User: How does this starting minibinder sit on its target, a DUF2867 domain-containing protein?

Target: MAVEFPEGARLIRAALDRPDYQDAYAMELRPGMPRDPAAWTGVLRDAFPIAARRDGEVLMDVSTAGLDAWASIVVDDTYVILCSSVKTHAWRSRLYWGVVKRVHPFMARLMLARTHRNLDHAARKTG

Starting design: NKEEEKRERIEKLIRIYRLIARLLKEAAKELREERGEEAEEDIKEIKEPLLAYADFMIKAVLEPDDEEGIEKALKAKDELKKV

Backbone model:
């Protein structure tokens, strides 16, 4: 579910001033799922170190190809939310992002859905 | 259903790769029309990070033990490489 950038997305807002692109995708938490945002990083953590943490948010630097790019995971009582923030500086970076932003919504949703399914499955086995 | 879920992830990833390749082909066509032979360096500098992004998508979407799925994804990535 596409949502507006949540108020709890404080670390990612501080990471980039005046980003060129932002989006956020939410999924409902199910019973037994973790409330720690770090549990939701999935494969992002393997590729990108955690840059910052606070209660309810974890931030990752996903910069590449001359982009300033950041991802955060925000968890509240109801939702897990994957947030993205991107700023471009060079014309080649803008062209690269022009291609990637066409698929990024699919990729972000697919990644979040995979993690959500895996954690739901794990929660059911424990209960 | 776990095997079915793996298959669905692969199919979605292949469709994403095909879209990326189509978009890059469109951008490359415009660059070549505007800049001729000089466009080839620009195309290369955009294509290389797209290939790296495609490699990341394999890790982000597919289970590491899904050898067949990874092979299919790498074959689909080759279409992007040829652009």
């Amino acid at each position: 579910m596409a949502v507006e950038f949540p108020e709890g997305a404080r670390l990612i807002r501080a990471a980039l001033d005046r980003p060129d692109y932002q989006d956020a995708y939410a999924m409902e938490l199910r019973p037994g799922m973790p409330r720690d945002p770090a549990a939701w990083t999935g494969v992002l953590r393997d590729a990108f170190p955690i840059a910052a943490r606070r209660d309810g948010e974890v931030l990752m630097d996903v910069s590449t190809a001359g982009l300033d790019a950041w991802a955060s995971i925000v968890v509240d009582d109801t939702y897990v939310i994957l947030c993205s923030s991107v700023k471009t500086h060079a014309w080649r970076s803008r062209l690269y992002w022009g291609v990637v932003k066409r698929v990024h919504p699919f990729m972000a949703r697919l990644m979040l859905a995979r993690t959500h399914r895996n954690l739901d499955h794990a929660a059911r086995k424990t209960g | 259903n776990k095997e079915e879920e793996k298959r669905e992830r692969i199919e979605k990833l292949i469709r994403i790769y095909r879209l990326i390749a189509r978009l890059l082909k469109e951008a490359a066509k415009e660059l070549r029309e505007e800049r001729g032979e000089e466009a080839e360096e620009d195309i290369k500098e955009i294509k290389e990070p797209l290939l790296a992004y495609a490699d990341f998508m394999i890790k982000a979407v597919l289970e590491p033990d899904d050898e067949e799925g990874i092979e299919k994804a790498l074959k689909a990535k080759d279409e992007l490489k040829k652009v």

Reply: It lays two helices across a largely helical, hydrophobic surface. From binder helix 1, I16, L19 and I20 gather around target V103. From helix 2, I46, P49 and L50 cover target Y96, while Y53, F56 and M57 meet target V100, M111 and M107, respectively. Salt bridges join binder D42 and E45 to target R92, E63 to target R114, and E5 to target R117.

All structures and binding effects here are computed, not measured, and may be mistaken.

User: Taking that as the template, what happens with P49->I in helix 2 and L62->W in the following loop?

Reply: The pair is predicted to destabilize the complex greatly. In the template, P49 rests against target A65 and Y96, and L62 only grazes target R114. The variant cannot be placed reliably, so its contacts are unknown. Either larger side chain might crowd the interface.

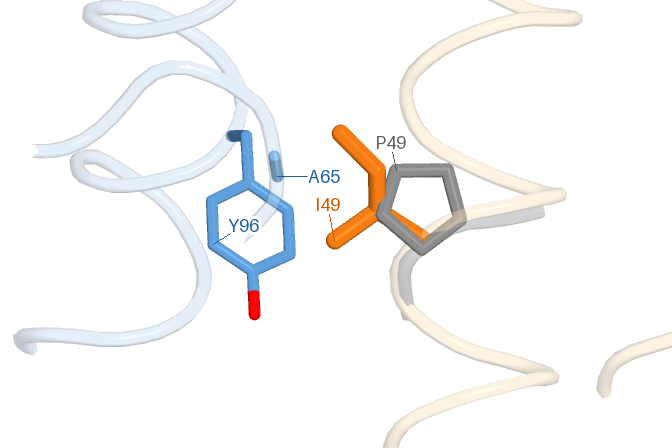
P49->I is laid onto the template's pose near target A65 and Y96, with the old side chain gray, the new one orange and target residues blue. Each close-up shows one of several predicted models, with close polar atoms joined by dashes; the discussion ignores those that don't recur across predictions.

User: What about I20->A in helix 1?

Reply: This change is predicted to destabilize the complex severely. I20 lies against target V103, whereas alanine only skims target V99. Binder Y53 and F56 gain contact with target M107, but that apparently cannot make up for the hydrophobic surface lost at position 20.

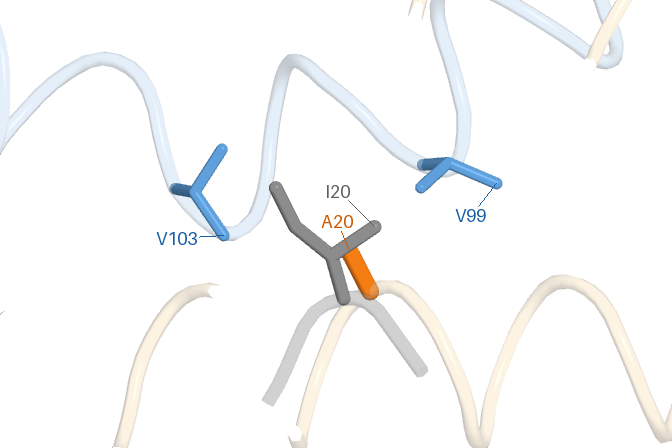
I20->A is shown with target V99 and V103.

User: And P49->M on its own?

Reply: Predicted stability is about the same, so proline stays. Methionine keeps the contact with target Y96 but loses target A65. Elsewhere, binder R35, Y53 and E63 gain contacts while V61 loses its hold on target M107, and these shifts may cancel. Proline itself seems not to be required here.

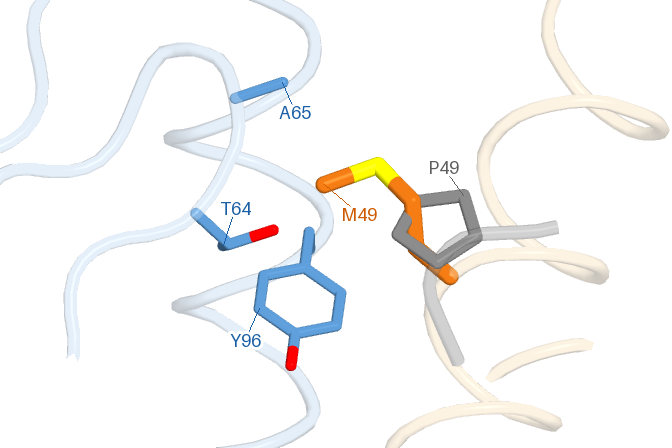
P49->M is shown with target T64, A65 and Y96.

User: What does L24->F in helix 1 do?

Reply: It is predicted to stabilize the complex, and this variant becomes the template. L24 has no consistent contact with the target, but phenylalanine reaches target L95. The larger ring probably extends the hydrophobic interface to surface that leucine cannot cover. Binder R9 also settles against target R117, and I46 against target R92.

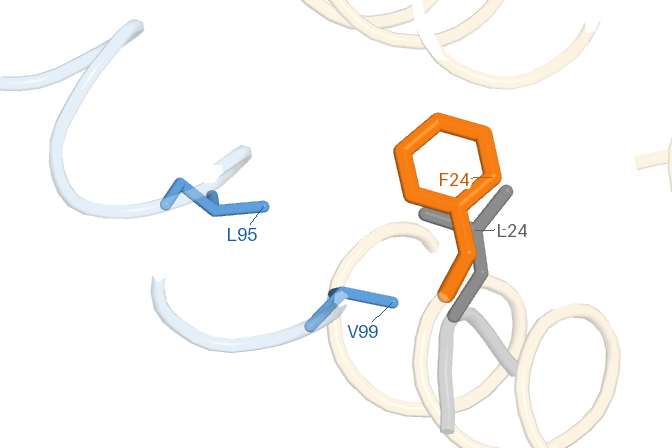
L24->F is shown with target L95 and V99.

User: With F24 in place, how does L50->V in helix 2 fare?

Reply: The variant is predicted to destabilize the complex strongly and is dropped. L50 spans target Y96 and V99, while the shorter valine reaches only Y96. Binder I20 also loses target V99, and A27 loses target L95, suggesting that the surrounding patch loosens. Valine's weaker preference for helices could add to the cost.

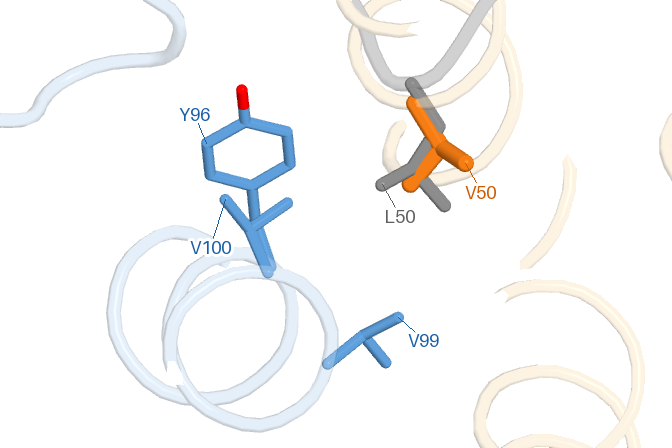
L50->V is shown with target Y96, V99 and V100.

User: Suppose I16->T in helix 1 comes with E63->P in the loop.

Reply: Together they are predicted to destabilize the complex. In this template I16 touches target V103, F106 and M107, and the smaller, polar threonine keeps only V103. Proline gives up E63's salt bridge to target R114 and its hydrogen bond to target N118. Both losses are plausible causes, and this variant cannot separate them.

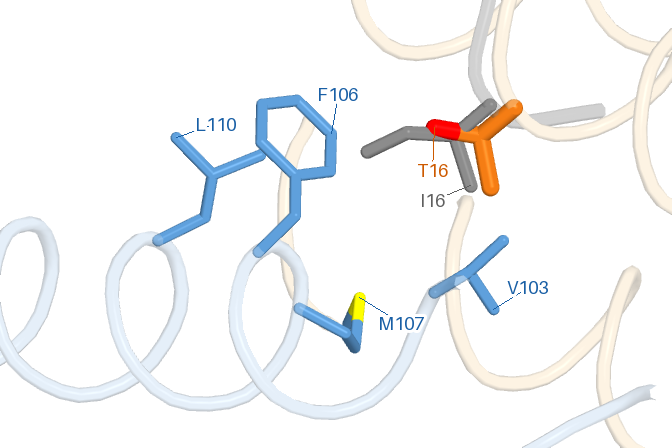
I16->T is shown with target V103, F106, M107 and L110.

User: What comes of Y53->V in helix 2 with L62->E?

Reply: These changes are predicted to destabilize the complex by a wide margin. Y53 stretches across target V100, V103 and M107, while L62 hardly meets target R114. No dependable pose emerges for the variant. Losing the broad aromatic ring is a reasonable suspect, though the new glutamate may also contribute.

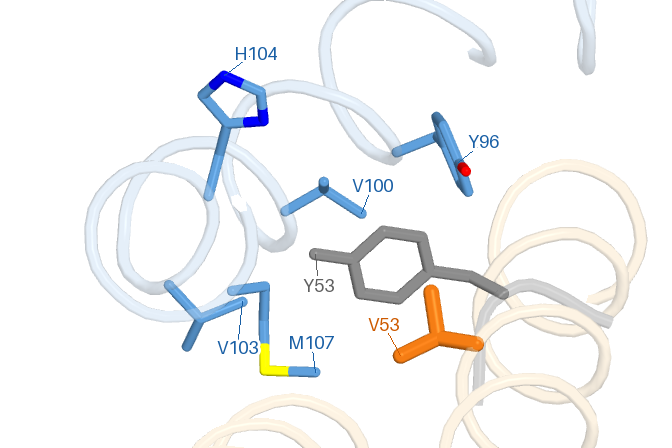
Y53->V is laid onto the template's pose near target Y96, V100, V103, H104 and M107.

User: How about D42->E in helix 2?

Reply: It is predicted to destabilize the complex, so aspartate remains. Both acids lie against target W91 and form a salt bridge with target R92, and the variant even adds a backbone hydrogen bond from binder L62 to target R114. The contacts do not explain this result.

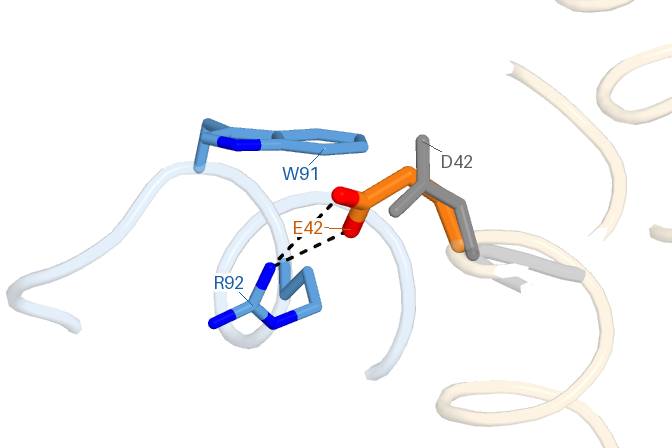
D42->E is shown with target W91 and R92.

User: What if I20->H is combined with A60->M, near the end of helix 2?

Reply: The combination is predicted to destabilize the complex sharply. In the template, I20 covers target V99 and V103, and A60 sits against target M111 with a backbone hydrogen bond to target R114. The variant's placement is too uncertain to read. Histidine may be too polar for the valines, or methionine too large for alanine's space.

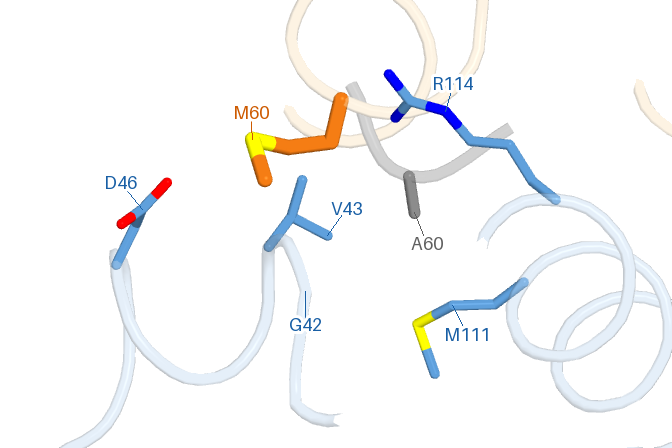
A60->M is laid onto the template's pose near target G42, V43, D46, M111 and R114.

User: What is the effect of E45->Q in helix 2?

Reply: The complex is predicted to be about as stable as before, and the template keeps E45. Glutamine still lies along target R92, with a hydrogen bond replacing the salt bridge. A neutral polar partner therefore seems sufficient here, at least while binder D42 supplies a charge.

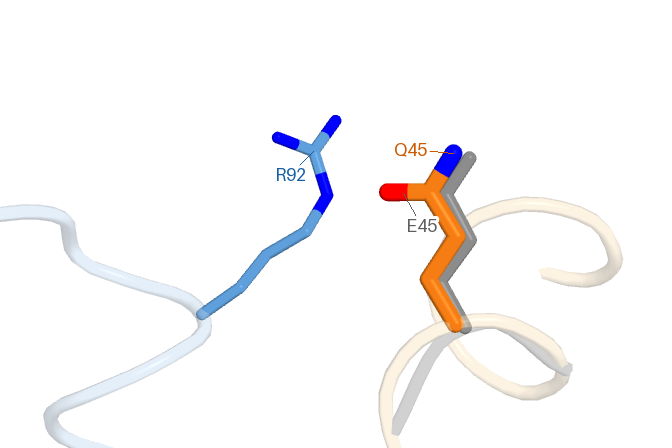
E45->Q is shown with target R92.

User: And E63->N?

Reply: This one is predicted to destabilize the complex. Glutamate forms a salt bridge with target R114 and a hydrogen bond with target N118, whereas the shorter, neutral asparagine only hydrogen-bonds to R114. Because the change comes alone, it suggests that charge, reach or both matter at this loop position.

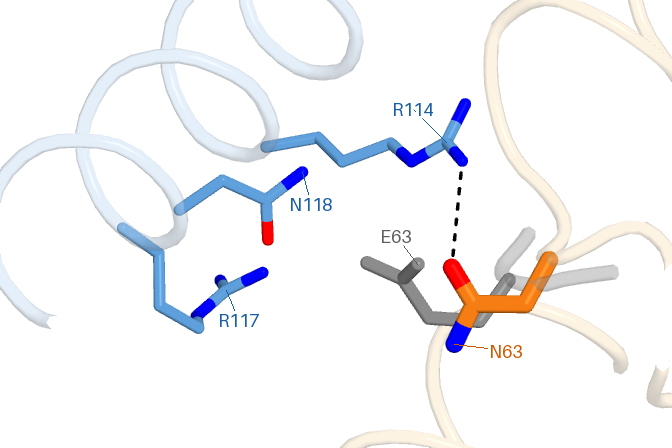
E63->N is shown with target R114, R117 and N118.

User: How does I16->V compare with the template?

Reply: It is predicted to leave stability essentially unchanged and is not carried forward. Valine retains isoleucine's contacts with target V103, F106 and M107, and binder K12 picks up target F106. A slightly smaller side chain that stays nonpolar appears to serve this patch equally well.

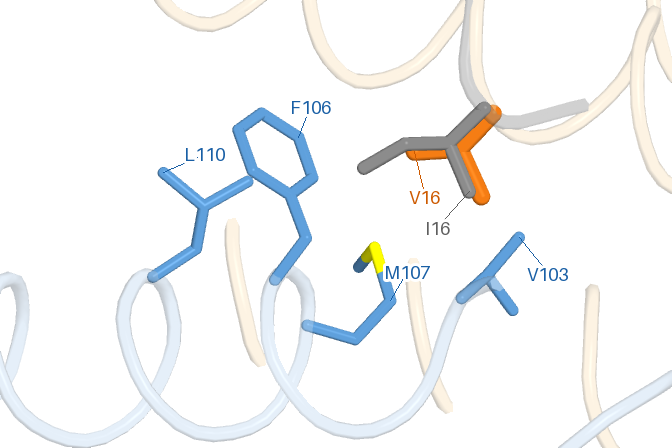
I16->V is shown with target V103, F106, M107 and L110.

User: What about two charge reversals, R9->E in helix 1 and K75->E in helix 3?

Reply: They are predicted to destabilize the complex. R9 lies against target R117 despite their like charges, and glutamate turns that pairing into a salt bridge. Position 75 has no lasting target contact in either form. The interface offers no clear explanation, though the binder's own charge balance might suffer.

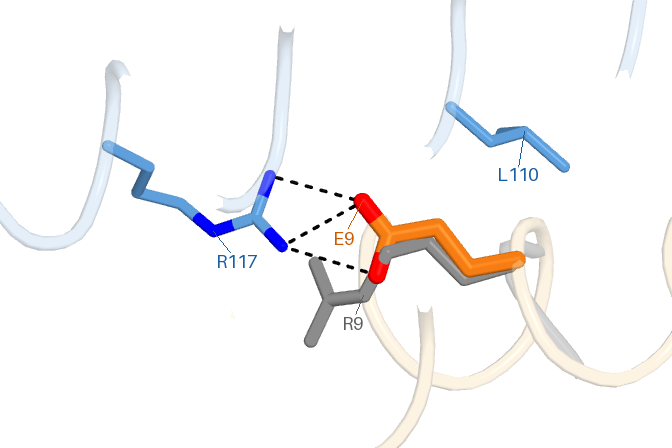
R9->E is shown with target L110 and R117.

User: What happens with I16->P in helix 1 and F56->T in helix 2?

Reply: This pair is predicted to stabilize the complex, and both changes enter the template. Proline often disrupts helices, but here its nonpolar ring keeps I16's contacts with target V103, F106 and M107. F56 presses against target V43, L44, A47 and M111, whereas threonine only brushes target L44, A47 and F48.

Elsewhere, binder Y17 gains target M107, I46 gains target W91 and V61 gains target M111, while R9 leaves the like-charged target R117. The helices may be seating themselves more comfortably, but neither change can take the credit alone.

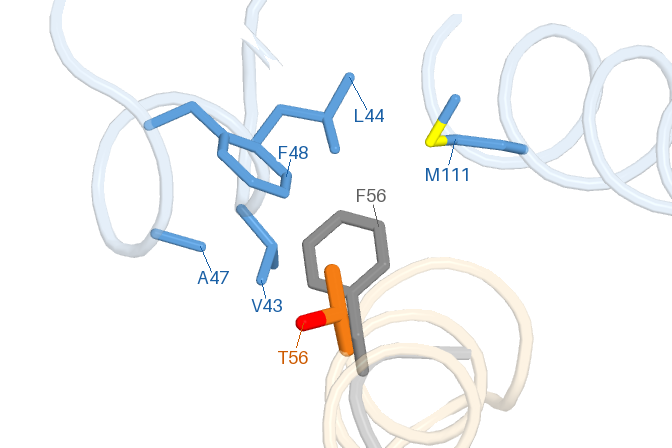
F56->T is shown with target V43, L44, A47, F48 and M111.

User: From there, what do R35->I in helix 1 and T56->F do?

Reply: The variant is predicted to destabilize the complex, so R35 and T56 stay. Isoleucine loses arginine's faint contact with target W91. The restored phenylalanine engages target V43, L44, A47, F48 and M111, far more fully than threonine does. Added contact thus need not improve a prediction, although the cost could come from either position.

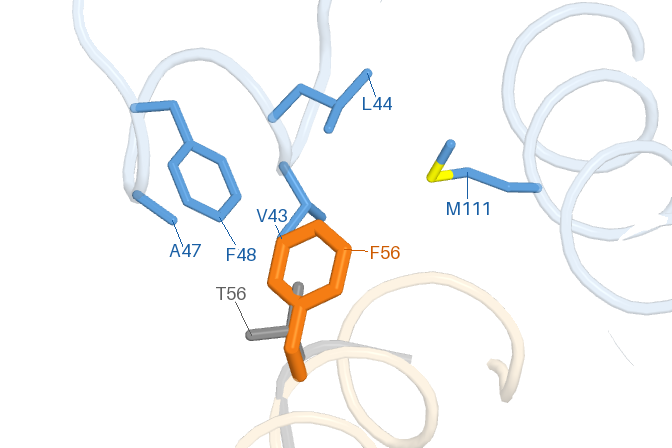
T56->F is shown with target V43, L44, A47, F48 and M111.

User: And D42->A?

Reply: Little difference in stability is predicted, and the template keeps D42. Alanine still meets target W91 but cannot form the salt bridge to target R92, and binder I46 loses its contact with W91. Since glutamate keeps that bridge and fares worse in the earlier template, the bridge seems not to decide the outcome here.

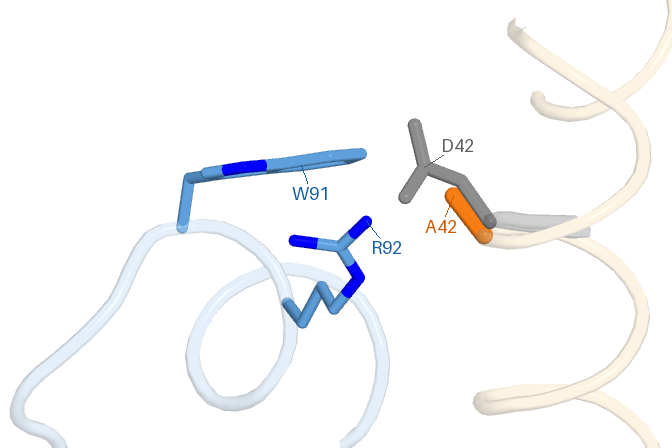
D42->A is shown with target W91 and R92.

User: Which design is best overall?

Reply: It is the template carrying I16->P, L24->F and F56->T. Together these changes are predicted to stabilize the complex greatly relative to the start, and the interface is modelled with confidence.

Final design: NKEEEKRERIEKLIRPYRLIARLFKEAAKELREERGEEAEEDIKEIKEPLLAYADTMIKAVLEPDDEEGIEKALKAKDELKKV

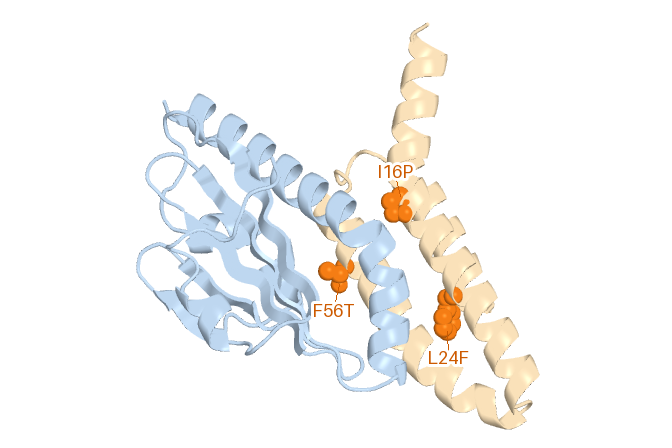
The final complex is shown with the target pale blue, the binder pale orange and the side chains that differ from the start as orange spheres.

User: So what does this target want from a binder?

Reply: The predictions favor hydrophobic cover along the target's surface from L95 to M111. Binder positions 20 and 50 give the clearest evidence, favoring isoleucine and leucine over shorter alanine and valine. An aromatic residue at 53 and a small one at 60 also look useful, though only paired changes support that. Phenylalanine is favored over leucine at 24, even though its contact with target L95 does not persist in the final model.

Binder position 16 accepts compact nonpolar side chains, with proline favored when accompanied by threonine at 56. Among the polar contacts, the predictions favor glutamate at 63, facing target R114 and R117, while 42 and 45 can each give up their charge.

They argue against trimming the hydrophobic residues at 20 and 50, replacing E63 with a short neutral residue, lengthening D42 to glutamate, or assuming that an extra salt bridge or a bulkier ring must help.